# Redesigning a nanobody against TusC

The target is sulfurtransferase complex subunit TusC from Halieaceae.

Target sequence: MASDTPKASGQAEPPRLLLVTRSPPYGSSLARSALDTALAAAAFDMAPALLFLDHGVLQLLPQQEGAASETRSHGKVLDSLPLYDIDRIYVDAAALLHFGLQDMPLPAAAEVVDSTGIRALLEGCDHILSF

Starting nanobody, numbered sequentially along the chain: EVQLVESGGGLVQAGGSLRLFCAASGFTVSDNAMAWLRQAPGKRREWVATILSEGGTFYADSVKDRFTISRDNAKNTVSLQMNSLKPEDTAIYFCARGEGGIVINTDRGYDYWGQGTQVTVSS

A model of the two together, with the target as the first chain:
């Protein structure tokens, strides 16, 4: 008997390509590389998902007066992701709590995941790129 | 058997306050993510607030600074304090247990639900 039973309700469907971004928007090019990779993957119809872990959640902070220009540019690219059909966005609940960002506005498509959700995404996807 | 029973709903004037309660049986609320969701007439059920097992709280943008989720571990209950109520807060409010995974900003990821309690905010 072949079974194609869907996963139980309430689990995030794992993406085929998951881009894990754990770097802050400053101090290196890793955060921007993750976004550039997501844009390229979307252009090839790979339907990428983004997972913001650890210091990566700092990328989601609203732009503040006096912020470095590279941080403001990064934020504008993030705000444009829905225009490129990148709408599978996952955010680490523990990181948000650690940095006191639980009240931070998130992209409309973003889903906040706990450790169980993060493990399910990492274990279920076909390809992972970590930045 | 897991059960969730909501109470505390009613009719209130705009600007008023109401406190909802969710009594849980068959499991320990502090071991689980617990959430409040609501469904207005003709609309999809929407997420309102979550309290994680370790106590961290998250709120939908529409209720931030007005609603407070909390729990009483001794009574095995979850509460939602709703202040500065608006007519758009009118809905059936449901208590739900998270099954892990997506815990915020979702109408999915809950394995048990209460029957709901009606909140009506008059203008």
């Amino acid at each position: 008997m072949a079974s194609d039973t869907p996963k139980a309700s309430g689990q995030a469907e794992p993406p085929r390509l998951l881009l894990v971004t754990r770097s802050p928007p400053y101090g290196s090019s890793l955060a921007r590389s993750a976004l550039d990779t997501a844009l390229a993957a979307a252009a090839f119809d790979m339907a990428p998902a983004l997972l913001f872990l650890d210091h990566g959640v700092l990328q989601l902070l609203p732009q503040q007066e006096g912020a470095a220009s590279e941080t403001r540019s990064h934020g504008k690219v993030l705000d444009s992701l829905p225009l490129y059909d990148i709408d599978r966005i996952y955010v680490d609940a523990a990181a948000l709590l650690h940095f006191g960002l639980q009240d931070m506005p998130l992209p409309a498509a973003a889903e906040v995941v706990d450790s169980t959700g993060i493990r399910a995404l990492l274990e279920g996807c076909d390809h992972i790129l970590s930045f | 058997e897991v059960q969730l029973v909501e109470s505390g709903g009613g009719l209130v004037q705009a600007g008023g306050s109401l406190r909802l309660f969710c009594a849980a049986s068959g499991f320990t609320v502090s071991d689980n993510a617990m959430a409040w969701l609501r469904q207005a007439p003709g609309k999809r059920r929407e997420w309102v607030a979550t309290i994680l097992s370790e106590g961290g709280t998250f709120y939908a943008d529409s209720v931030k600074d007005r609603f407070t989720i909390s729990r009483d571990n001794a009574k095995n209950t979850v509460s939602l304090q709703m202040n500065s109520l608006k007519p758009e807060d009118t809905a059936i409010y449901f208590c739900a247990r998270g099954e892990g995974g997506i815990v915020i900003n979702t109408d999915r990821g809950y394995d048990y639900w209460g029957q709901g309690t009606q909140v009506t905010v008059s203008s």

All structures and binding outcomes here are computed predictions, with no affinity measurements behind them.

## 1. F58L+I102K

Binder F58, in CDR2, rests against target A93, L96, L97 and Q102, while I102, in CDR3, meets target E111 and V113. Predicted affinity falls sharply. The mutant cannot be placed reliably, so lost hydrophobic packing is only a possible cause, and neither substitution can be singled out.

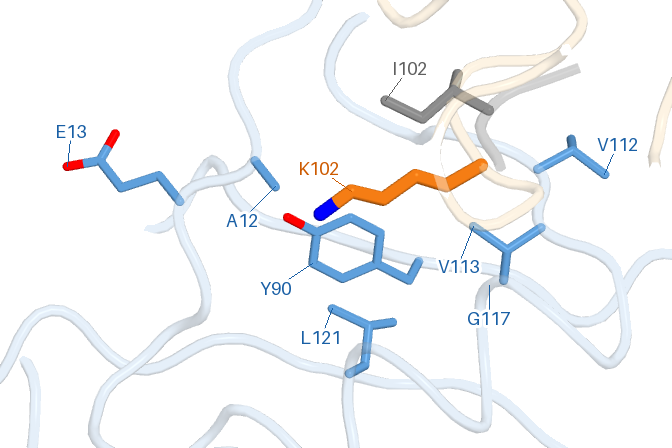
I102K near target V112, V113 and G117, with the old side chain gray, the new one orange and target residues blue. In every panel, a dashed line is a polar contact in that particular model; the discussion ignores those that don't recur across predictions.

## 2. A33L+E99D

Binder A33, in CDR1, has no stable contact, and E99 grazes target A8 through Q11. The mutant is far superior by the score and becomes the parent sequence. L33 brushes target D114, and D99 skims target A8 and Q11. Binder V103 gains packing against target V113, while I102 loses its packing against target E111. These small changes do not readily explain the large gain.

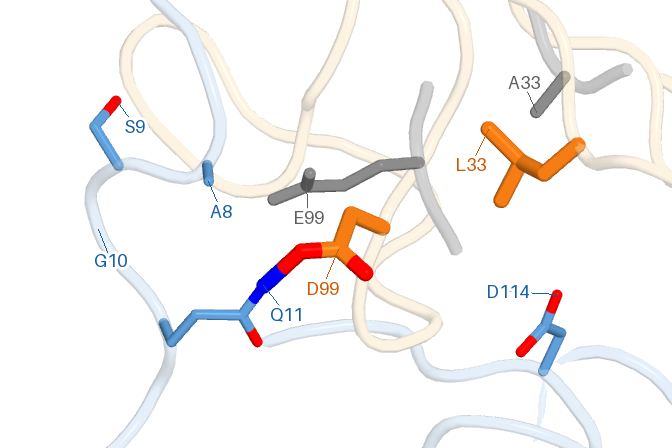
E99D and A33L with target A8 through Q11 and D114.

## 3. I102G+D107E

Binder I102 now only grazes target E111 and V112, and D107 has no steady partner. The pair is predicted to improve binding and is carried forward.

The pose shifts. G102 and binder I104 form backbone-to-backbone hydrogen bonds with target D114 and V112, respectively. Binder N105 bonds to the target A110 backbone, and V103 lies against target E111. Earlier backbone bonds from binder G101 and V103 disappear, as does K64's salt bridge to target D103. Since E107 makes no lasting contact, glycine is the likelier contributor, perhaps letting the backbones pair differently.

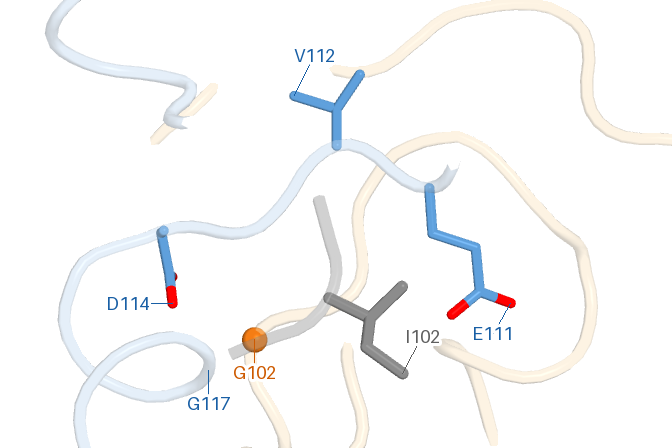
I102G beside target E111, V112, D114 and G117.

## 4. Y59N+G100S

Binder Y59 has no consistent contact, and G100 lightly touches target T116. Predicted affinity is essentially unchanged, and the parent sequence stays. N59 remains unengaged and S100 merely brushes target Q11 and T116, suggesting that both positions are peripheral.

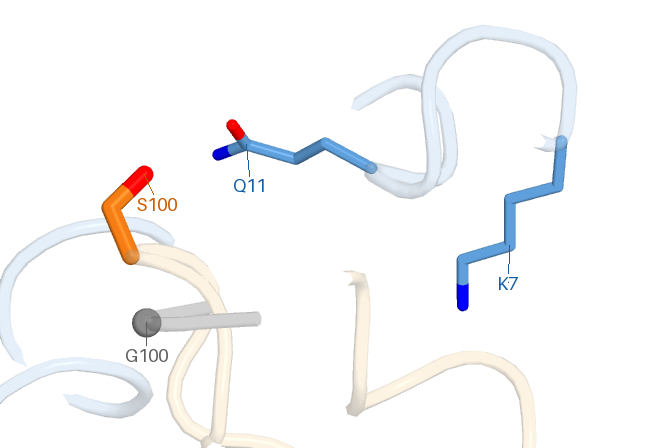
G100S near target K7 and Q11.

## 5. F58M+D99E

Binder F58 covers target A93, L96, L97, Q102 and V112, while D99 hydrogen-bonds to the target G10 backbone. These substitutions are expected to hurt. M58 reaches the same residues, but E99 has no stable contact. Flexible methionine may fill the patch less well than a flat ring, or the longer acid may fit poorly.

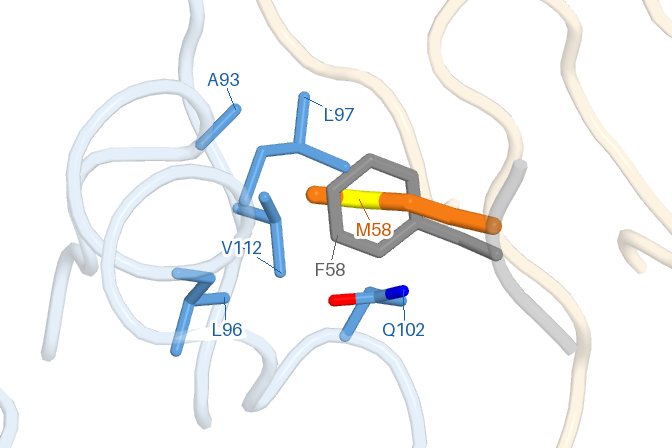
F58M against target A93, L96, L97, Q102 and V112.

## 6. F58Y+G102I

Binder F58 occupies that largely hydrophobic patch, and G102 pairs with the target D114 backbone. The mutant is far inferior by the score, and no dependable pose emerges. An added hydroxyl and a bulkier loop residue could each disturb the fit.

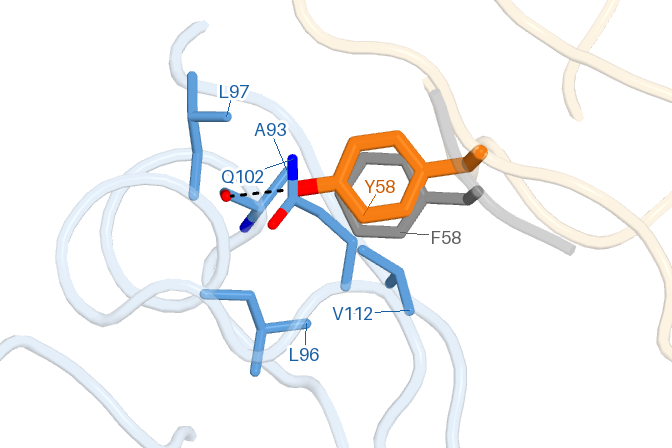
F58Y with target A93, L96, L97, Q102 and V112.

## 7. F58Y+R108H

Binder R108 forms a salt bridge with target E111, bonds to the target G10 backbone and touches target A12; F58 sits on its usual patch. Predicted affinity drops steeply. H108 holds no steady contact. Y58 hydrogen-bonds to the target A93 backbone but loses target L96, L97 and V112, suggesting that satisfying the hydroxyl costs hydrophobic packing.

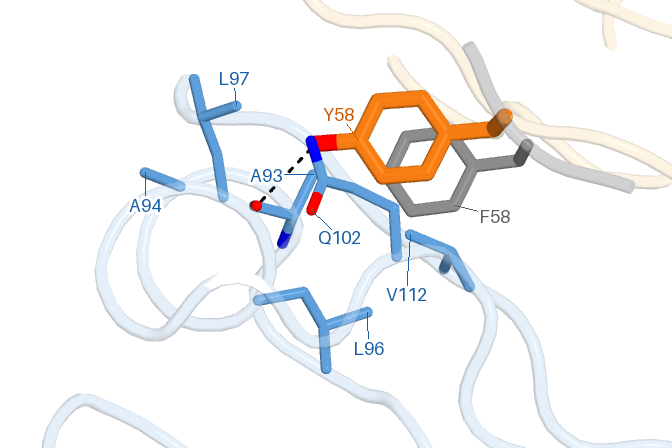
F58Y near target A93, A94, L96 and L97.

## 8. G102V+V103I

Binder G102 bonds to target D114, and V103 leans on target E111. Enlarging both is predicted to impair binding severely. V102 now pairs with the target G10 backbone instead, and I103 contacts target A12 and E111. A branched side chain at 102 may be incompatible with the D114 pairing.

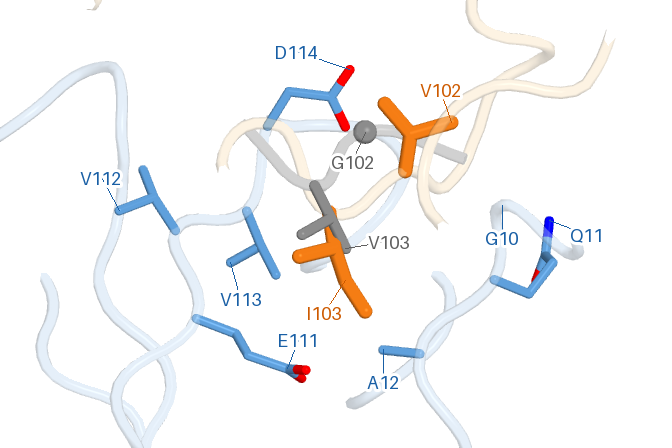
G102V and V103I among target G10, A12, E111 and D114.

## 9. G102Q+N105I

Alongside G102's bond to target D114, binder N105 hydrogen-bonds to the backbones of target A110 and V112. The substitutions are expected to hurt greatly. No reliable pose is found, but isoleucine cannot make asparagine's side-chain hydrogen bonds, and glutamine may crowd the loop.

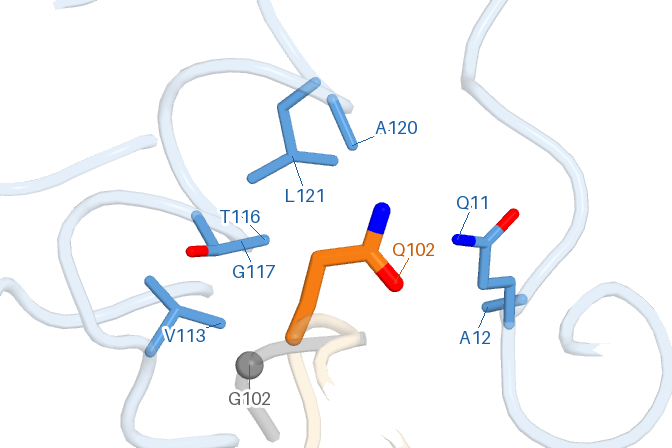
G102Q laid onto the parent sequence's pose, near target V113, T116 and G117.

## 10. N105P+R108K

Binder N105 engages target A110 through V112, and R108 reaches target G10, A12 and E111. By the score, this mutant is far inferior. Neither new residue keeps a stable contact. In the shifted pose, binder F58 loses target L96 and V112, although K64 regains its salt bridge to target D103. Proline donates no hydrogen bonds and restricts the backbone, which may unsettle CDR3.

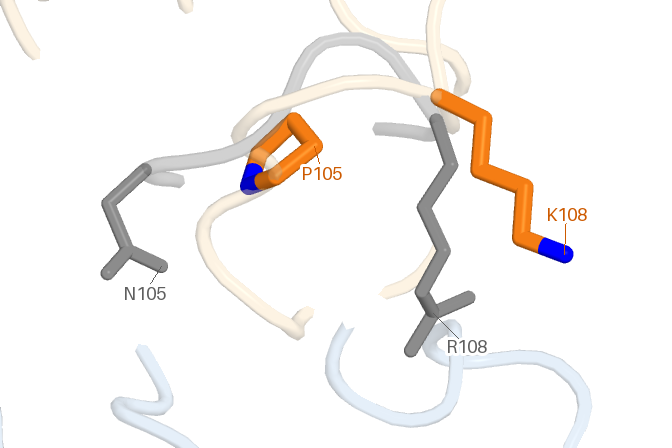
R108K and N105P, with the old binder laid onto the new pose and no target residue close enough to draw.

## 11. D99G+R108H

Binder D99 and R108 both bond to the target G10 backbone, and R108 also pairs with target E111. Predicted affinity holds about level, and the parent sequence is retained. G99 has no steady partner, and H108 only skims target G10 and Q11. The lost bonds thus appear dispensable, unless glycine somehow compensates. A visible salt bridge need not contribute much, because its charges must shed water to pair.

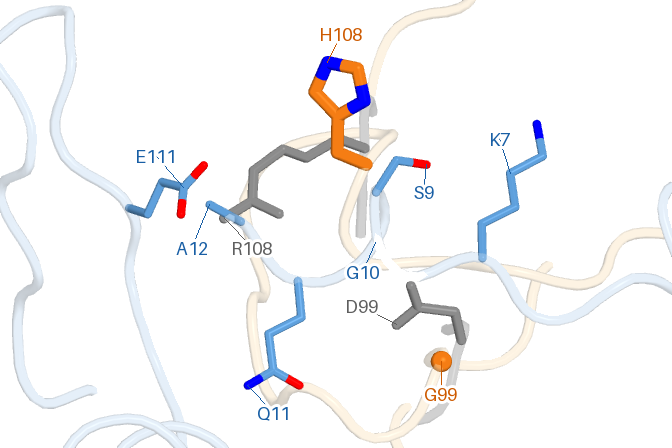
R108H and D99G near target G10, Q11, A12 and E111.

## 12. D99E+G102I

Binder D99 and G102 bond to the backbones of target G10 and D114, respectively. Restoring both starting residues is predicted to impair binding greatly. E99 disengages, I102 lies against target T116 and G117 without the D114 bond, and binder F58 loses target V112. The new packing seems a poor replacement for backbone pairing, though D99E may share the blame.

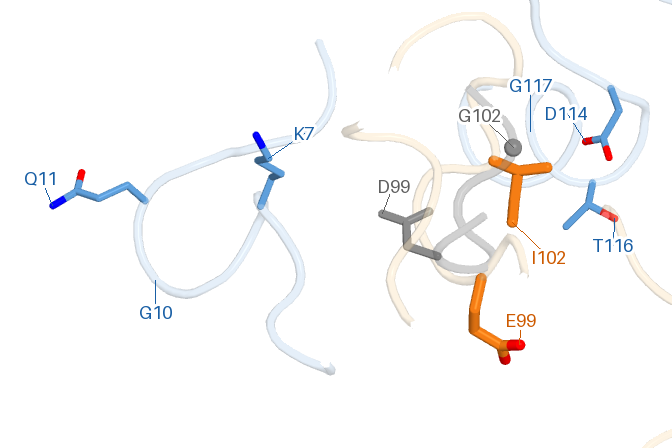
G102I and D99E with target G10, D114, T116 and G117.

## 13. R97H+V103K

Binder R97 lacks a steady contact, while V103 rests on target E111. Predicted affinity falls. H97 is likewise unengaged, and K103 keeps the packing while adding a salt bridge to target E111. The contacts do not explain the loss; partly burying lysine or altering the loop's internal support might.

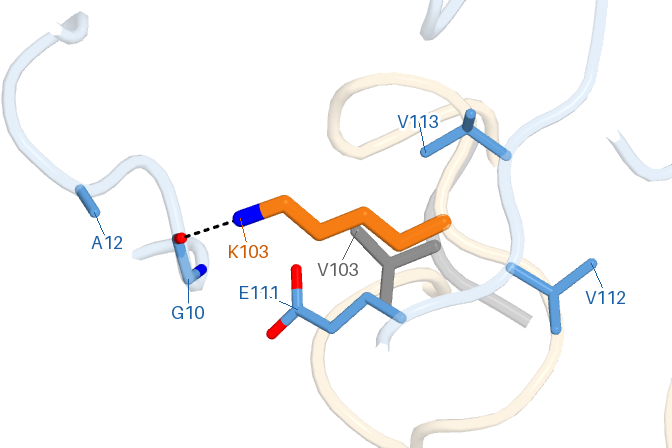
V103K beside target A12, E111, V112 and V113.

## 14. F58Y+D111S

Binder F58 fills the patch around target L96 and L97, and binder D111 grazes target T5. The mutant is inferior by the score. S111 brushes target P6, K7 and S9, while Y58 again bonds to target A93 and leaves both leucines and V112. With only faint contacts at binder position 111, tyrosine is the likelier cause.

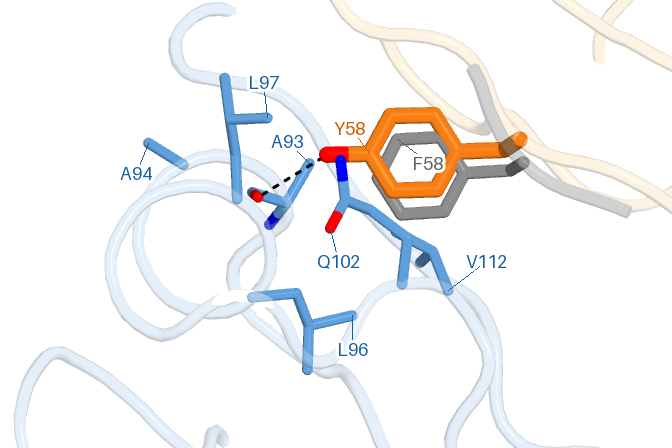
F58Y alongside target A93, L96, L97 and Q102.

## 15. F58Y+R108F

Binder F58 contacts the target's leucine patch, and R108 bridges to target E111. This combination is expected to hurt badly. Y58 bonds to target A93 but packs only against target Q102, and F108 just reaches target A8 through G10. Reduced packing at 58 is again a plausible reason, although F58Y is never tested alone.

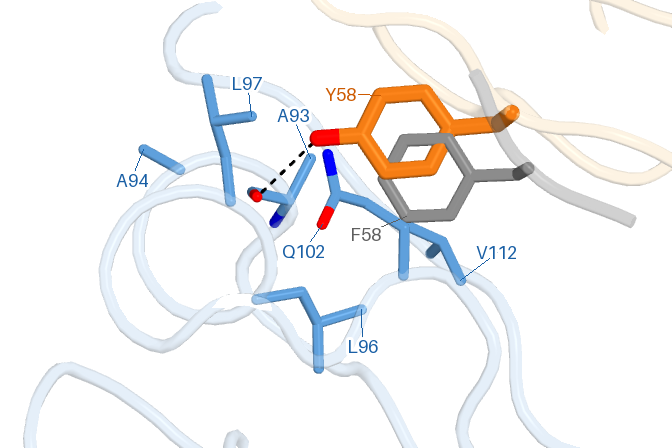
F58Y amid target A93, L96, L97, Q102 and V112.

## 16. S53P+Y112G

Binder S53, in CDR2, has no stable contact, and binder Y112 lies against target A2. Predicted affinity rises, and both substitutions are kept. Neither new residue steadily touches the target, so the contacts leave the gain unexplained; an effect on loop shape is possible.

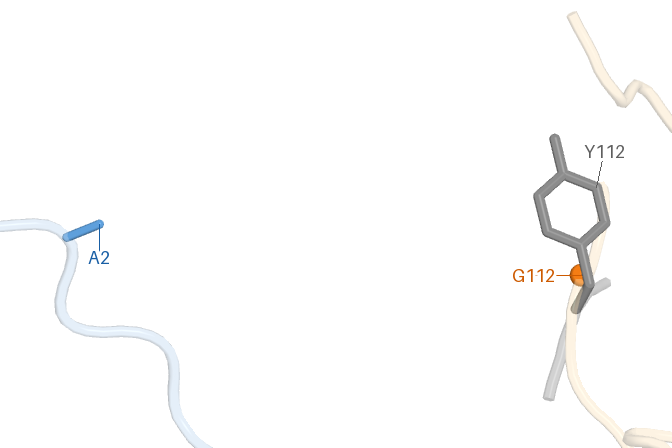
Y112G near target A2.

## The final design and what TusC favors

The best design carries A33L+S53P+E99D+I102G+D107E+Y112G. It is far superior to the start by the score, and its interface is modelled with confidence.

Final sequence: EVQLVESGGGLVQAGGSLRLFCAASGFTVSDNLMAWLRQAPGKRREWVATILPEGGTFYADSVKDRFTISRDNAKNTVSLQMNSLKPEDTAIYFCARGDGGGVINTERGYDGWGQGTQVTVSS

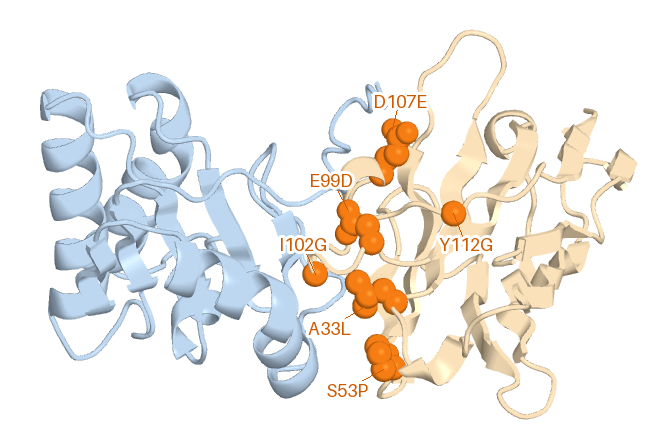
The final complex, with the target pale blue, the binder pale orange and side chains that differ from the start as orange spheres.

The predictions favor two main anchors, though paired substitutions make each residue's role an inference. One is phenylalanine at binder position 58, a nonpolar ring covering target A93, L96, L97, Q102 and V112. The other is CDR3 running along target A110 through D114. Here the models prefer glycine at 102 for backbone pairing, compact valine at 103 and a hydrogen-bonding amide at 105. Binder I104, never varied, adds packing and a backbone bond to target V112.

Around these anchors, binder K64 bonds to the target D103 backbone, and R108 makes a salt bridge to target E111 that appears replaceable in at least one setting. At binder position 99, aspartate or glycine fares better than glutamate. The predictions argue against tyrosine or methionine at 58, bulk at 102, removing the amide at 105, and assuming that an extra hydrogen bond or salt bridge must help.